Researcher: The surface this nanobody covers is a helical face and the adjoining strands of a CopG family transcriptional regulator, or possibly of one domain of it.

The target sequence is: MNRKIGIVGIIVAERNKNAPLVNQILSEHAEIILARMGIPQKETDTGFISLFVEGNTDRIGSLTGKLGMIKGVTVKSLLISEKEKK

The starting nanobody is: QVQLQESGGGLEQPGGSLRLSCATSGVTFRESQIGWYRQAPGKQRELVATFLVGGEKLYADFVEGRFTISRDNAKNTVYLQMNGLRPEDTAVYYCHALSRDPRTGLFPDYWGQGTQVTVSS

Structure prediction before any mutation:
């Protein structure tokens, strides 16, 4: 089993325009998202989202990849391999 | 339209090396997630390595540093350098692209035909 745990940081420029698709992608990957925090910066129409993720590497890659394909959205992750159960 | 053409598979001995290539066309290469999956007989297809948009690389745990994904943006080609091959690496290796279709706004998956890698026991 190929599993990771970690954090995903997301910067959403043009937040009013981009937030609906960002939120849809997050909803589609809910099974790997353990926690989520969002902070808007209204002066620049920018949103910052932090995720705590745990799950299959393929699913985390799908999440970060789809988000990163949105113009104006920047995604970075910090992931470590989760050892299989003891 | 979208084409993913793998090459470089073959028969190797344990400890040997192979370099897989995936030539792509019809996708926006730098804005797509492109990488490698494999499927051994009787097993489910599993991720080996992929490039995220923005250049970050993800590797499956079983790679253990033996494989390196790389790309040539001028040739729209992604590579998998496979070193330290083991019999357990025997599988069909598929190129995979995740790309956004700007006409529909959807995120279709594309798959190549696969290239066989066989590592003798």
């Amino acid at each position: 089993m190929n599993r990771k745990i970690g954090i995903v940081g997301i910067i959403v420029a043009e937040r009013n325009k981009n937030a609906p698709l960002v939120n849809q992608i997050l909803s589609e990957h809910a099974e790997i998202i353990l926690a989520r925090m969002g902070i808007p910066q209204k002066e620049t129409d920018t949103g910052f989202i932090s995720l705590f993720v745990e799950g299959n590497t393929d699913r985390i890659g799908s999440l970060t990849g789809k988000l990163g394909m949105i113009k104006g959205v920047t995604v970075k992750s910090l992931l470590i391999s989760e050892k299989e159960k003891k | 339209q979208v084409q993913l053409q793998e090459s470089g598979g073959g028969l190797e001995q344990p400890g040997g090396s192979l370099r897989l290539s995936c030539a792509t066309s019809g996708v926006t290469f730098r804005e797509s997630q492109i990488g490698w999956y494999r499927q051994a007989p009787g097993k489910q297809r599993e991720l080996v390595a992929t490039f995220l948009v923005g250049g970050e690389k993800l590797y499956a745990d079983f790679v253990e540093g033996r494989f390196t994904i790389s790309r040539d943006n001028a040739k729209n080609t992604v590579y998998l350098q496979m070193n330290g091959l083991r019999p357990e690496d025997t599988a069909v290796y598929y190129c995979h692209a995740l790309s956004r279709d700007p006409r529909t706004g959807l995120f279709p998956d594309y798959w190549g035909q696969g290239t066989q890698v066989t590592v003798s026991s």

Numbering runs sequentially along each chain, with no antibody scheme. How do the two meet?

Modeller: Binder CDR3 residues Leu98, Arg100 and Phe107 gather around target Met69, with Phe107 also reaching Leu21, Ile25 and Lys66. In CDR2, Val53 lies against target Gly68 and Met69, Glu56 hydrogen-bonds to Ser77, and Leu58 rests on Thr57. Framework residues Tyr37 and Leu47 meet target Asp58, while binder Asp61 forms a salt bridge with Lys4.

All structures and changes in binding here are computed, and none is measured. Each round alters the incumbent, the best design so far, and is compared with it.

Researcher: What does the binder substitution Leu98Thr do in CDR3?

Modeller: Predicted binding is reduced. Leu98 lies against target Lys66 and Met69, whereas the threonine variant cannot be placed reliably. A shorter, more polar side chain probably covers that patch less well. Leucine stays.

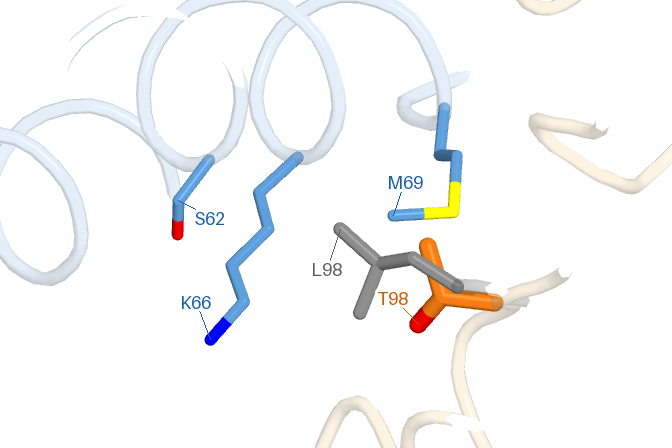
Binder Leu98Thr near target Ser62, Lys66 and Met69, with the old side chain gray, the new one orange and target residues blue. In every panel, a dashed line is a polar contact in that particular model; the text counts only contacts that most of the models share.

Researcher: And Glu31Asp, in CDR1?

Modeller: It gives a predicted loss, so Glu31 stays. The glutamate only grazes target Met69, yet with aspartate the binding arrangement becomes uncertain. So faint a contact does not explain the result.

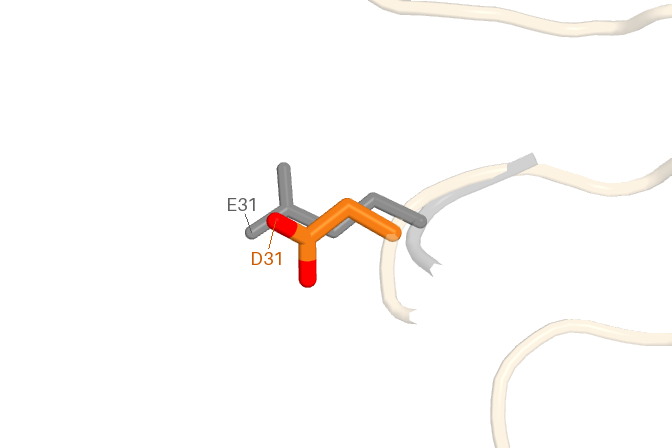
Binder Glu31Asp, with no target residue close enough to be drawn.

Researcher: What about Leu106Ala, in CDR3?

Modeller: Predicted affinity rises, and this becomes the incumbent. Neither leucine nor alanine makes lasting contact with the target, so the contacts offer no explanation. An indirect effect on the loop, which carries Phe107 next door, is possible.

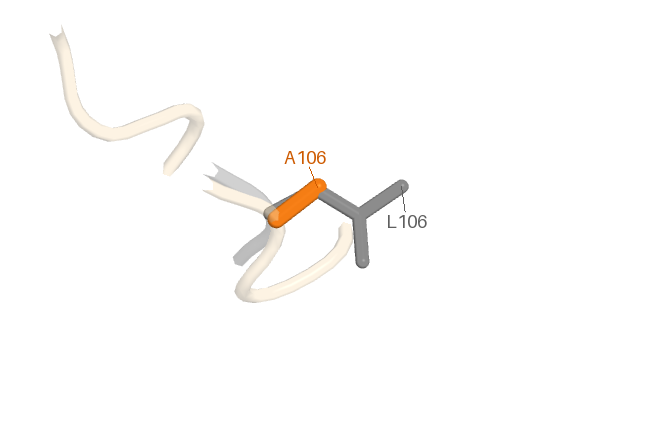
Binder Leu106Ala, with no target residue near enough to show.

Researcher: How does Phe107Tyr fare?

Modeller: The modelled interface deteriorates sharply, and phenylalanine is retained. Its ring nestles among target Leu21, Ile25, Lys66 and Met69, but the tyrosine variant has no dependable placement. The added hydroxyl may be hard to accommodate in this largely nonpolar patch.

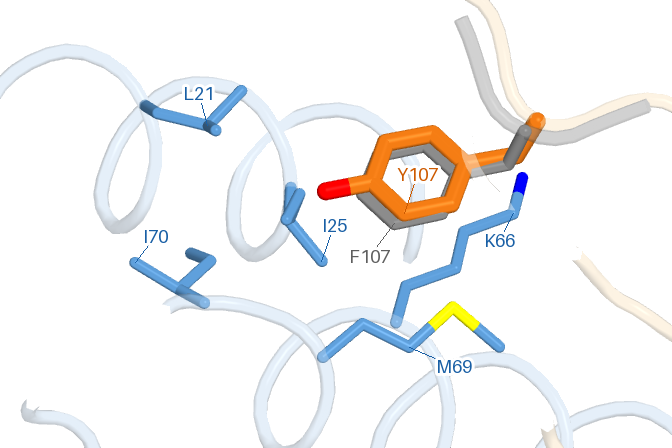
Binder Phe107Tyr beside target Leu21, Ile25, Lys66, Met69 and Ile70.

Researcher: What happens with Leu52Pro, in CDR2?

Modeller: There is a predicted gain, and proline is carried forward. Leucine skims target Gly61 and Thr64; proline does the same and also brushes Gly65. Elsewhere, binder Gln33 gains a hydrogen bond to the Gly61 backbone. Glycines leave a helix surface flat, and a compact residue that restrains its own backbone may help CDR2 settle close to it.

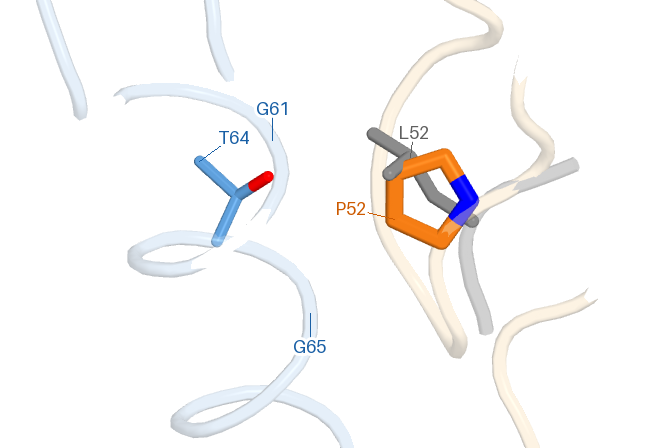
Binder Leu52Pro facing target Gly61, Thr64 and Gly65.

Researcher: And its neighbour, with Val53Thr?

Modeller: Predicted binding is improved, so Thr53 joins the incumbent. Threonine has much the same shape as valine and keeps the contact with target Gly68 and Met69, while adding hydrogen bonding to the backbone at Gly65 and Met69.

The following binder residues also gain hydrogen bonds through their backbones: Gly54 to target Thr64, Gly55 to the Val75 backbone, and Glu56 to Ser77. This suggests that the new hydroxyl helps seat the whole turn between helix and strand.

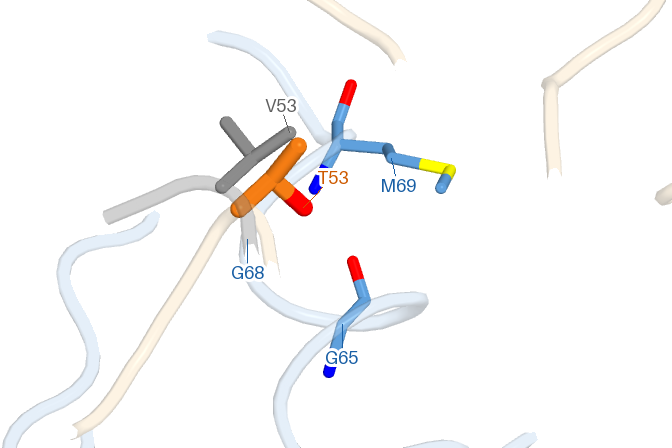
Binder Val53Thr with target Gly65, Gly68 and Met69.

Researcher: Back in CDR3, what does Phe107Ser do?

Modeller: Predicted affinity falls steeply, and the incumbent stands. The ring's contacts with target Ile25, Lys66 and Met69 give way to a complex with no trustworthy arrangement. Serine is presumably too small and polar to cover those side chains.

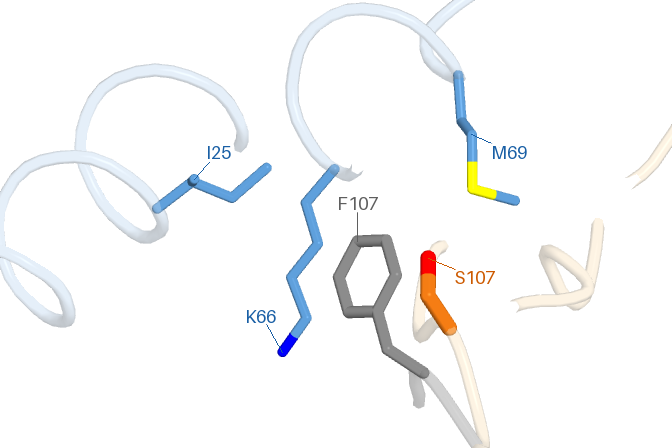
Binder Phe107Ser near target Ile25, Lys66 and Met69.

Researcher: What about Ser99Thr and Arg100Tyr together?

Modeller: The modelled interface improves, and both are carried forward. Position 99 only brushes target Met69, before and after. Arg100 rests against Met69, while Tyr100 spans both Met69 and Leu21. Binder Asp61 also gains side-chain packing with target Asn2. An aromatic face suits leucine and methionine, which makes the tyrosine a plausible contributor, but this round cannot divide the credit.

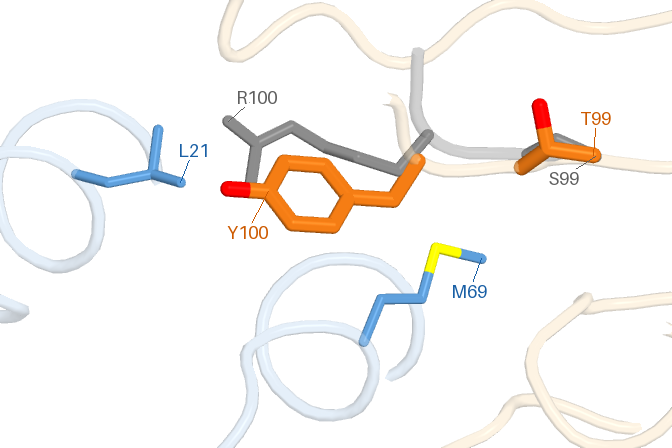
Binder Arg100Tyr and Ser99Thr beside target Leu21 and Met69.

Researcher: What if that position changes again, with Tyr100Gln?

Modeller: The result is a predicted loss. Glutamine still meets target Met69 but, like the original arginine, misses Leu21. With Thr99 held constant, this supports the idea that the broad ring is useful for bridging those two nonpolar residues. Tyr100 stays.

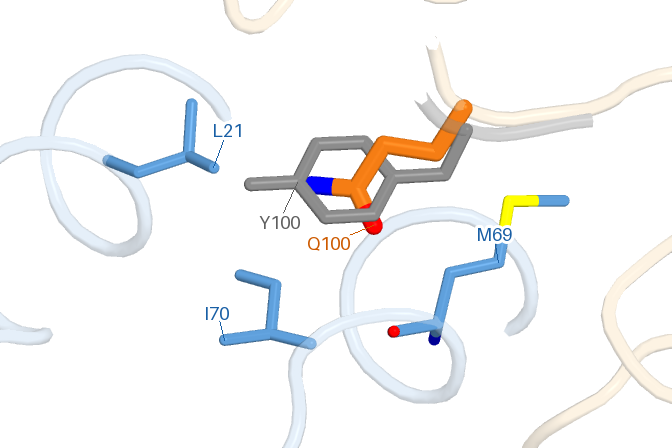
Binder Tyr100Gln near target Leu21, Met69 and Ile70.

Researcher: How does Glu56Ile do in CDR2?

Modeller: Predicted binding is essentially unchanged, and the incumbent keeps glutamate. Either residue hydrogen-bonds through its backbone to target Ser77 and lays its side chain against Leu79. The charge therefore seems dispensable, since isoleucine can supply the same contacts.

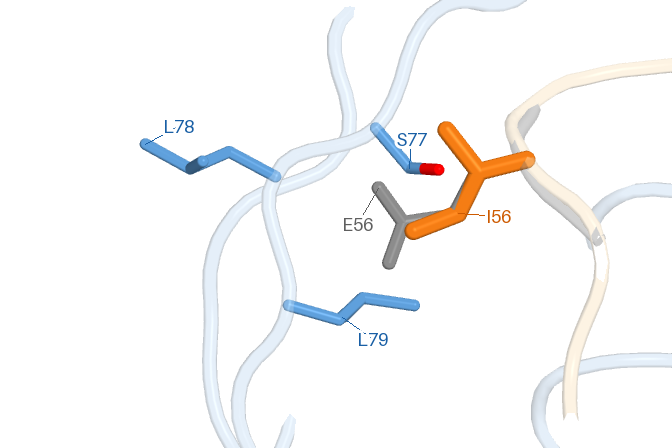
Binder Glu56Ile alongside target Ser77, Leu78 and Leu79.

Researcher: And Pro52Ile?

Modeller: It brings a large predicted loss. Isoleucine skims target Gly61, Thr64 and Gly65 just as proline does, but the backbone hydrogen bonds from binder Gly54, Gly55 and Glu56 disappear. Proline, which is retained, appears to matter more for the shape of the turn than for what it touches.

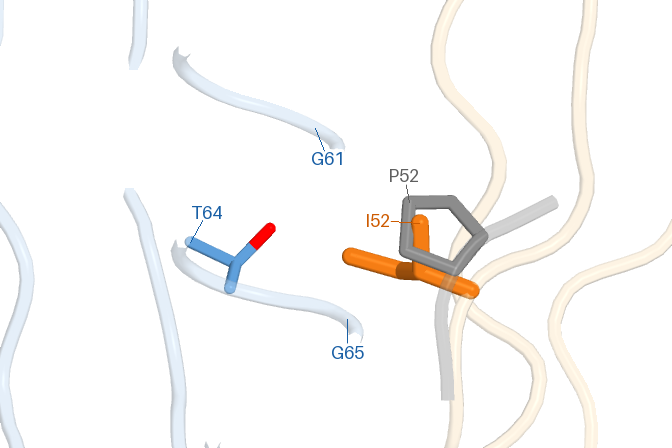
Binder Pro52Ile facing target Gly61, Thr64 and Gly65.

Researcher: What about an aromatic residue there, Pro52Tyr?

Modeller: Predicted binding is greatly reduced. Tyrosine presses more fully against target Gly61, Thr64 and Gly65, and binder Asp61 gains contact with Ser81. However, binder Gln33 loses its hydrogen bond to Gly61, and Thr53 loses both its bond to Gly65 and its contact with Gly68. The bulky ring probably props its neighbours away from the helix, so Pro52 stays.

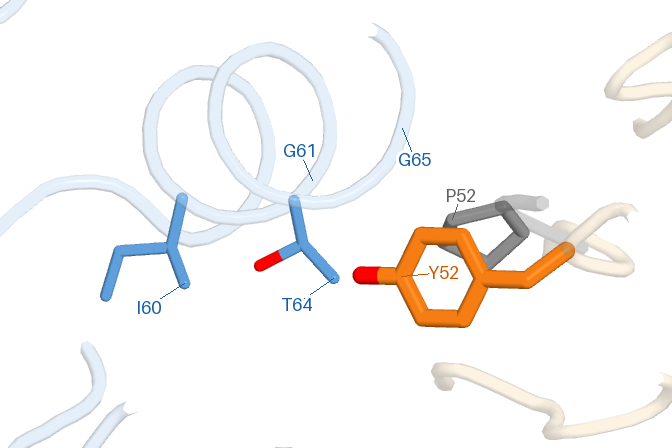
Binder Pro52Tyr with target Ile60, Gly61, Thr64 and Gly65.

Researcher: Further along the turn, what does Gly55His do?

Modeller: The modelled interface deteriorates markedly, and glycine is kept. Histidine lies against target Lys76 and hydrogen-bonds to Ser77, as does binder Glu56, but the backbone pairing with Val75 is gone. Binder Thr53 also loses its bond to Gly65 and its packing with Met69, and Gly54 lets go of Thr64. The new side-chain contacts apparently cannot make up for a displaced turn.

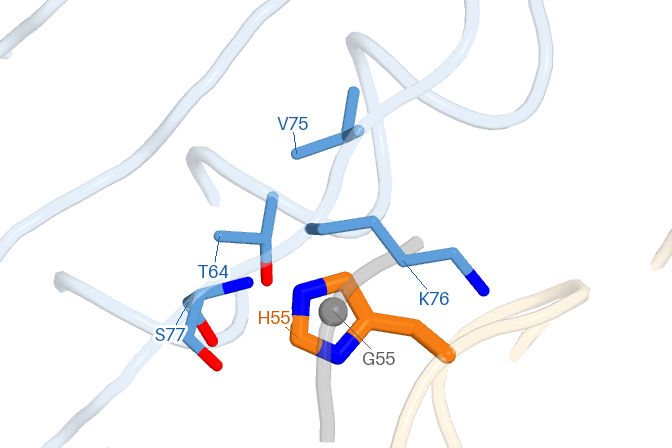
Binder Gly55His near target Thr64, Val75, Lys76 and Ser77.

Researcher: What comes of combining Glu31Met with Phe107Glu?

Modeller: Predicted affinity drops a long way, and neither is adopted. Before the change, Glu31 grazes target Met69 and Phe107 sits among Leu21, Ile25, Lys66 and Met69; afterwards, the binder's position is unresolved. A carboxylate should suit that nonpolar patch poorly, even with a lysine nearby, though the effect of Met31 cannot be separated out.

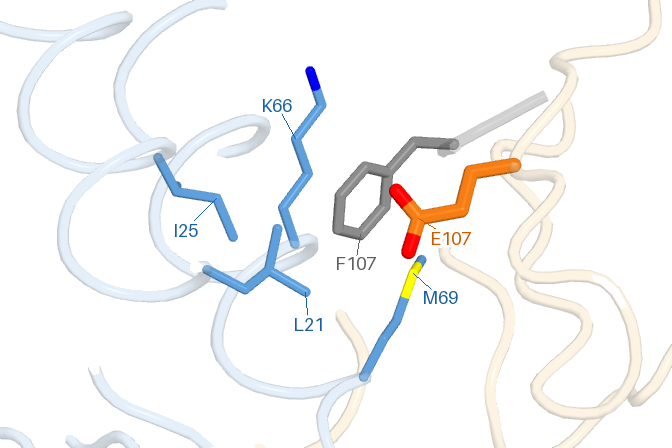
Binder Phe107Glu, laid onto the earlier design's pose, with target Leu21, Ile25, Lys66 and Met69.

Researcher: And Thr53Trp in CDR2 with Gly105Trp in CDR3?

Modeller: Together they give a large predicted loss, leaving the incumbent in place. Gly105 only brushes target Leu21, whereas Trp105 lies against Pro20 and Leu21. Trp53, however, merely grazes Gly68, without threonine's bond to Gly65 or its contact with Met69. The backbone bonds that binder Gly54, Gly55 and Glu56 were making are lost, though Glu56 finds other contacts with Ser77. Crowding at position 53 is a likely cause, but neither tryptophan is tested alone.

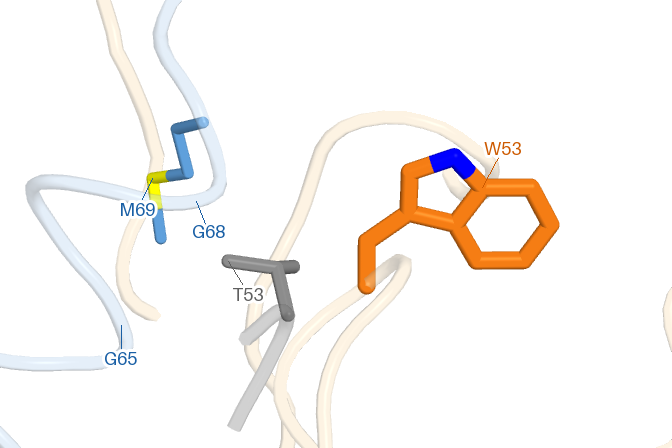
Binder Thr53Trp beside target Gly65, Gly68 and Met69.

Researcher: What about Tyr100His together with Phe107Tyr?

Modeller: Predicted binding is reduced, and both are set aside. His100 keeps target Met69 but loses Leu21. Tyr107 has a defined position this time, meeting Ile25, Lys66 and Met69 and hydrogen-bonding to the Lys66 backbone, yet it too loses Leu21. Binder Gly54 gains a bond to the Thr64 backbone. Tyrosine can thus fit at 107 in this setting, but the added bonds may not offset leaving Leu21 without either ring. The two substitutions' shares are unclear.

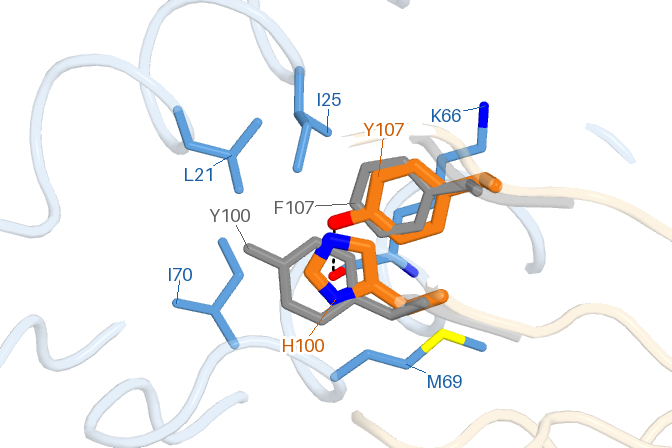
Binder Phe107Tyr and Tyr100His with target Leu21, Ile25, Lys66, Met69 and Ile70.

Researcher: How does Gly55Ala fare?

Modeller: Predicted affinity falls, so Gly55 stays. Alanine lightly touches target Thr64 and Val75 but lacks the backbone pairing with Val75. Binder Thr53 and Gly54 lose their bonds to Gly65 and Thr64, and Glu56 trades its backbone bond to Ser77 for side-chain ones. Since both a methyl group and a histidine ring disturb the turn, it probably needs glycine's small size or its backbone freedom.

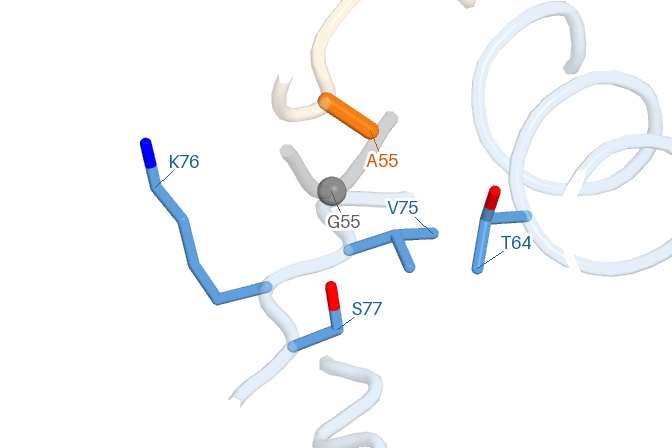
Binder Gly55Ala near target Thr64, Val75, Lys76 and Ser77.

Researcher: What does Leu58Pro do, toward the end of CDR2?

Modeller: The modelled interface deteriorates severely, and leucine remains. Leu58 rests against target Thr57 and Ile60, while the proline variant finds no convincing placement. Proline has less reach and no backbone NH, so it may both remove that packing and distort the binder's strand.

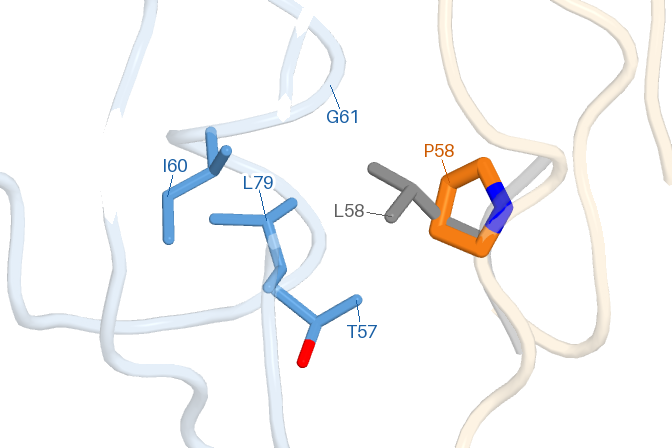
Binder Leu58Pro, laid onto the earlier design's pose, with target Thr57, Ile60, Gly61 and Leu79.

Researcher: And Thr53Ser?

Modeller: That is a predicted loss, and threonine is kept. Serine has a hydroxyl too, but it only skims target Gly65, Gly68 and Met69, without threonine's hydrogen bond or close packing. Valine offers the branched shape and serine the hydroxyl, and each does less well than threonine. The methyl group probably fills space while holding the hydroxyl toward the target backbone.

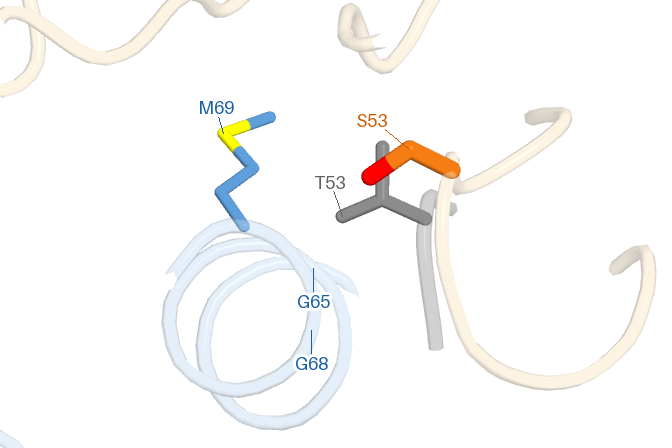
Binder Thr53Ser with target Gly65, Gly68 and Met69.

Researcher: Which design comes out best overall?

Modeller: The one carrying Leu52Pro, Val53Thr, Ser99Thr, Arg100Tyr and Leu106Ala. Its predicted binding is greatly improved over the start, and its interface is modelled with confidence.

Its sequence is: QVQLQESGGGLEQPGGSLRLSCATSGVTFRESQIGWYRQAPGKQRELVATFPTGGEKLYADFVEGRFTISRDNAKNTVYLQMNGLRPEDTAVYYCHALTYDPRTGAFPDYWGQGTQVTVSS

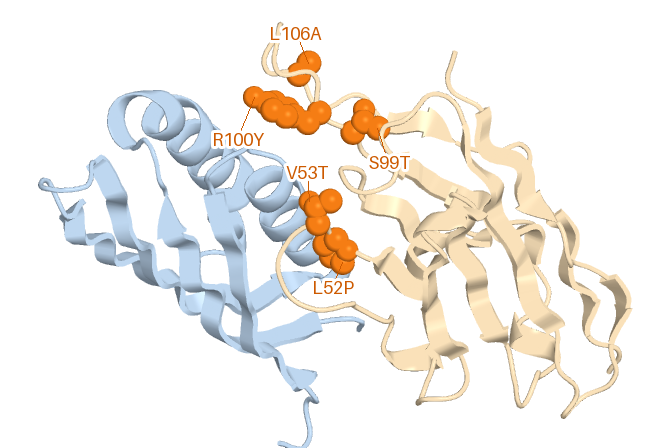
The whole final complex, with the target pale blue, the binder pale orange and the side chains that differ from the start as orange spheres.

Researcher: So what does this target want from a binder?

Modeller: The predictions favor broad, mostly nonpolar cover for target Leu21, Ile25, Lys66 and Met69, supplied by leucine at binder position 98, tyrosine at 100 and phenylalanine at 107. Smaller or more polar replacements there are best avoided. Alanine is preferred to leucine at 106, for reasons the contacts leave open.

Against the glycine-rich helix and neighbouring strand, they favor a compact CDR2 turn that hydrogen-bonds closely to the target: proline at 52, threonine at 53 and glycine at 55, with Gly54 bonding to target Thr64 and binder Gln33 to Gly61. Position 56 accepts glutamate or isoleucine, while 58 favors leucine over proline against target Thr57 and Ile60.

Binder Tyr37 and Leu47 at target Asp58, and binder Tyr59 and Asp61 at target Lys4, complete the modelled interface, though they are never varied. Above all, the predictions argue against adding bulk at 52, 53 or 55, where a larger side chain tends to cost its neighbours their hydrogen bonds even when it gains contacts of its own.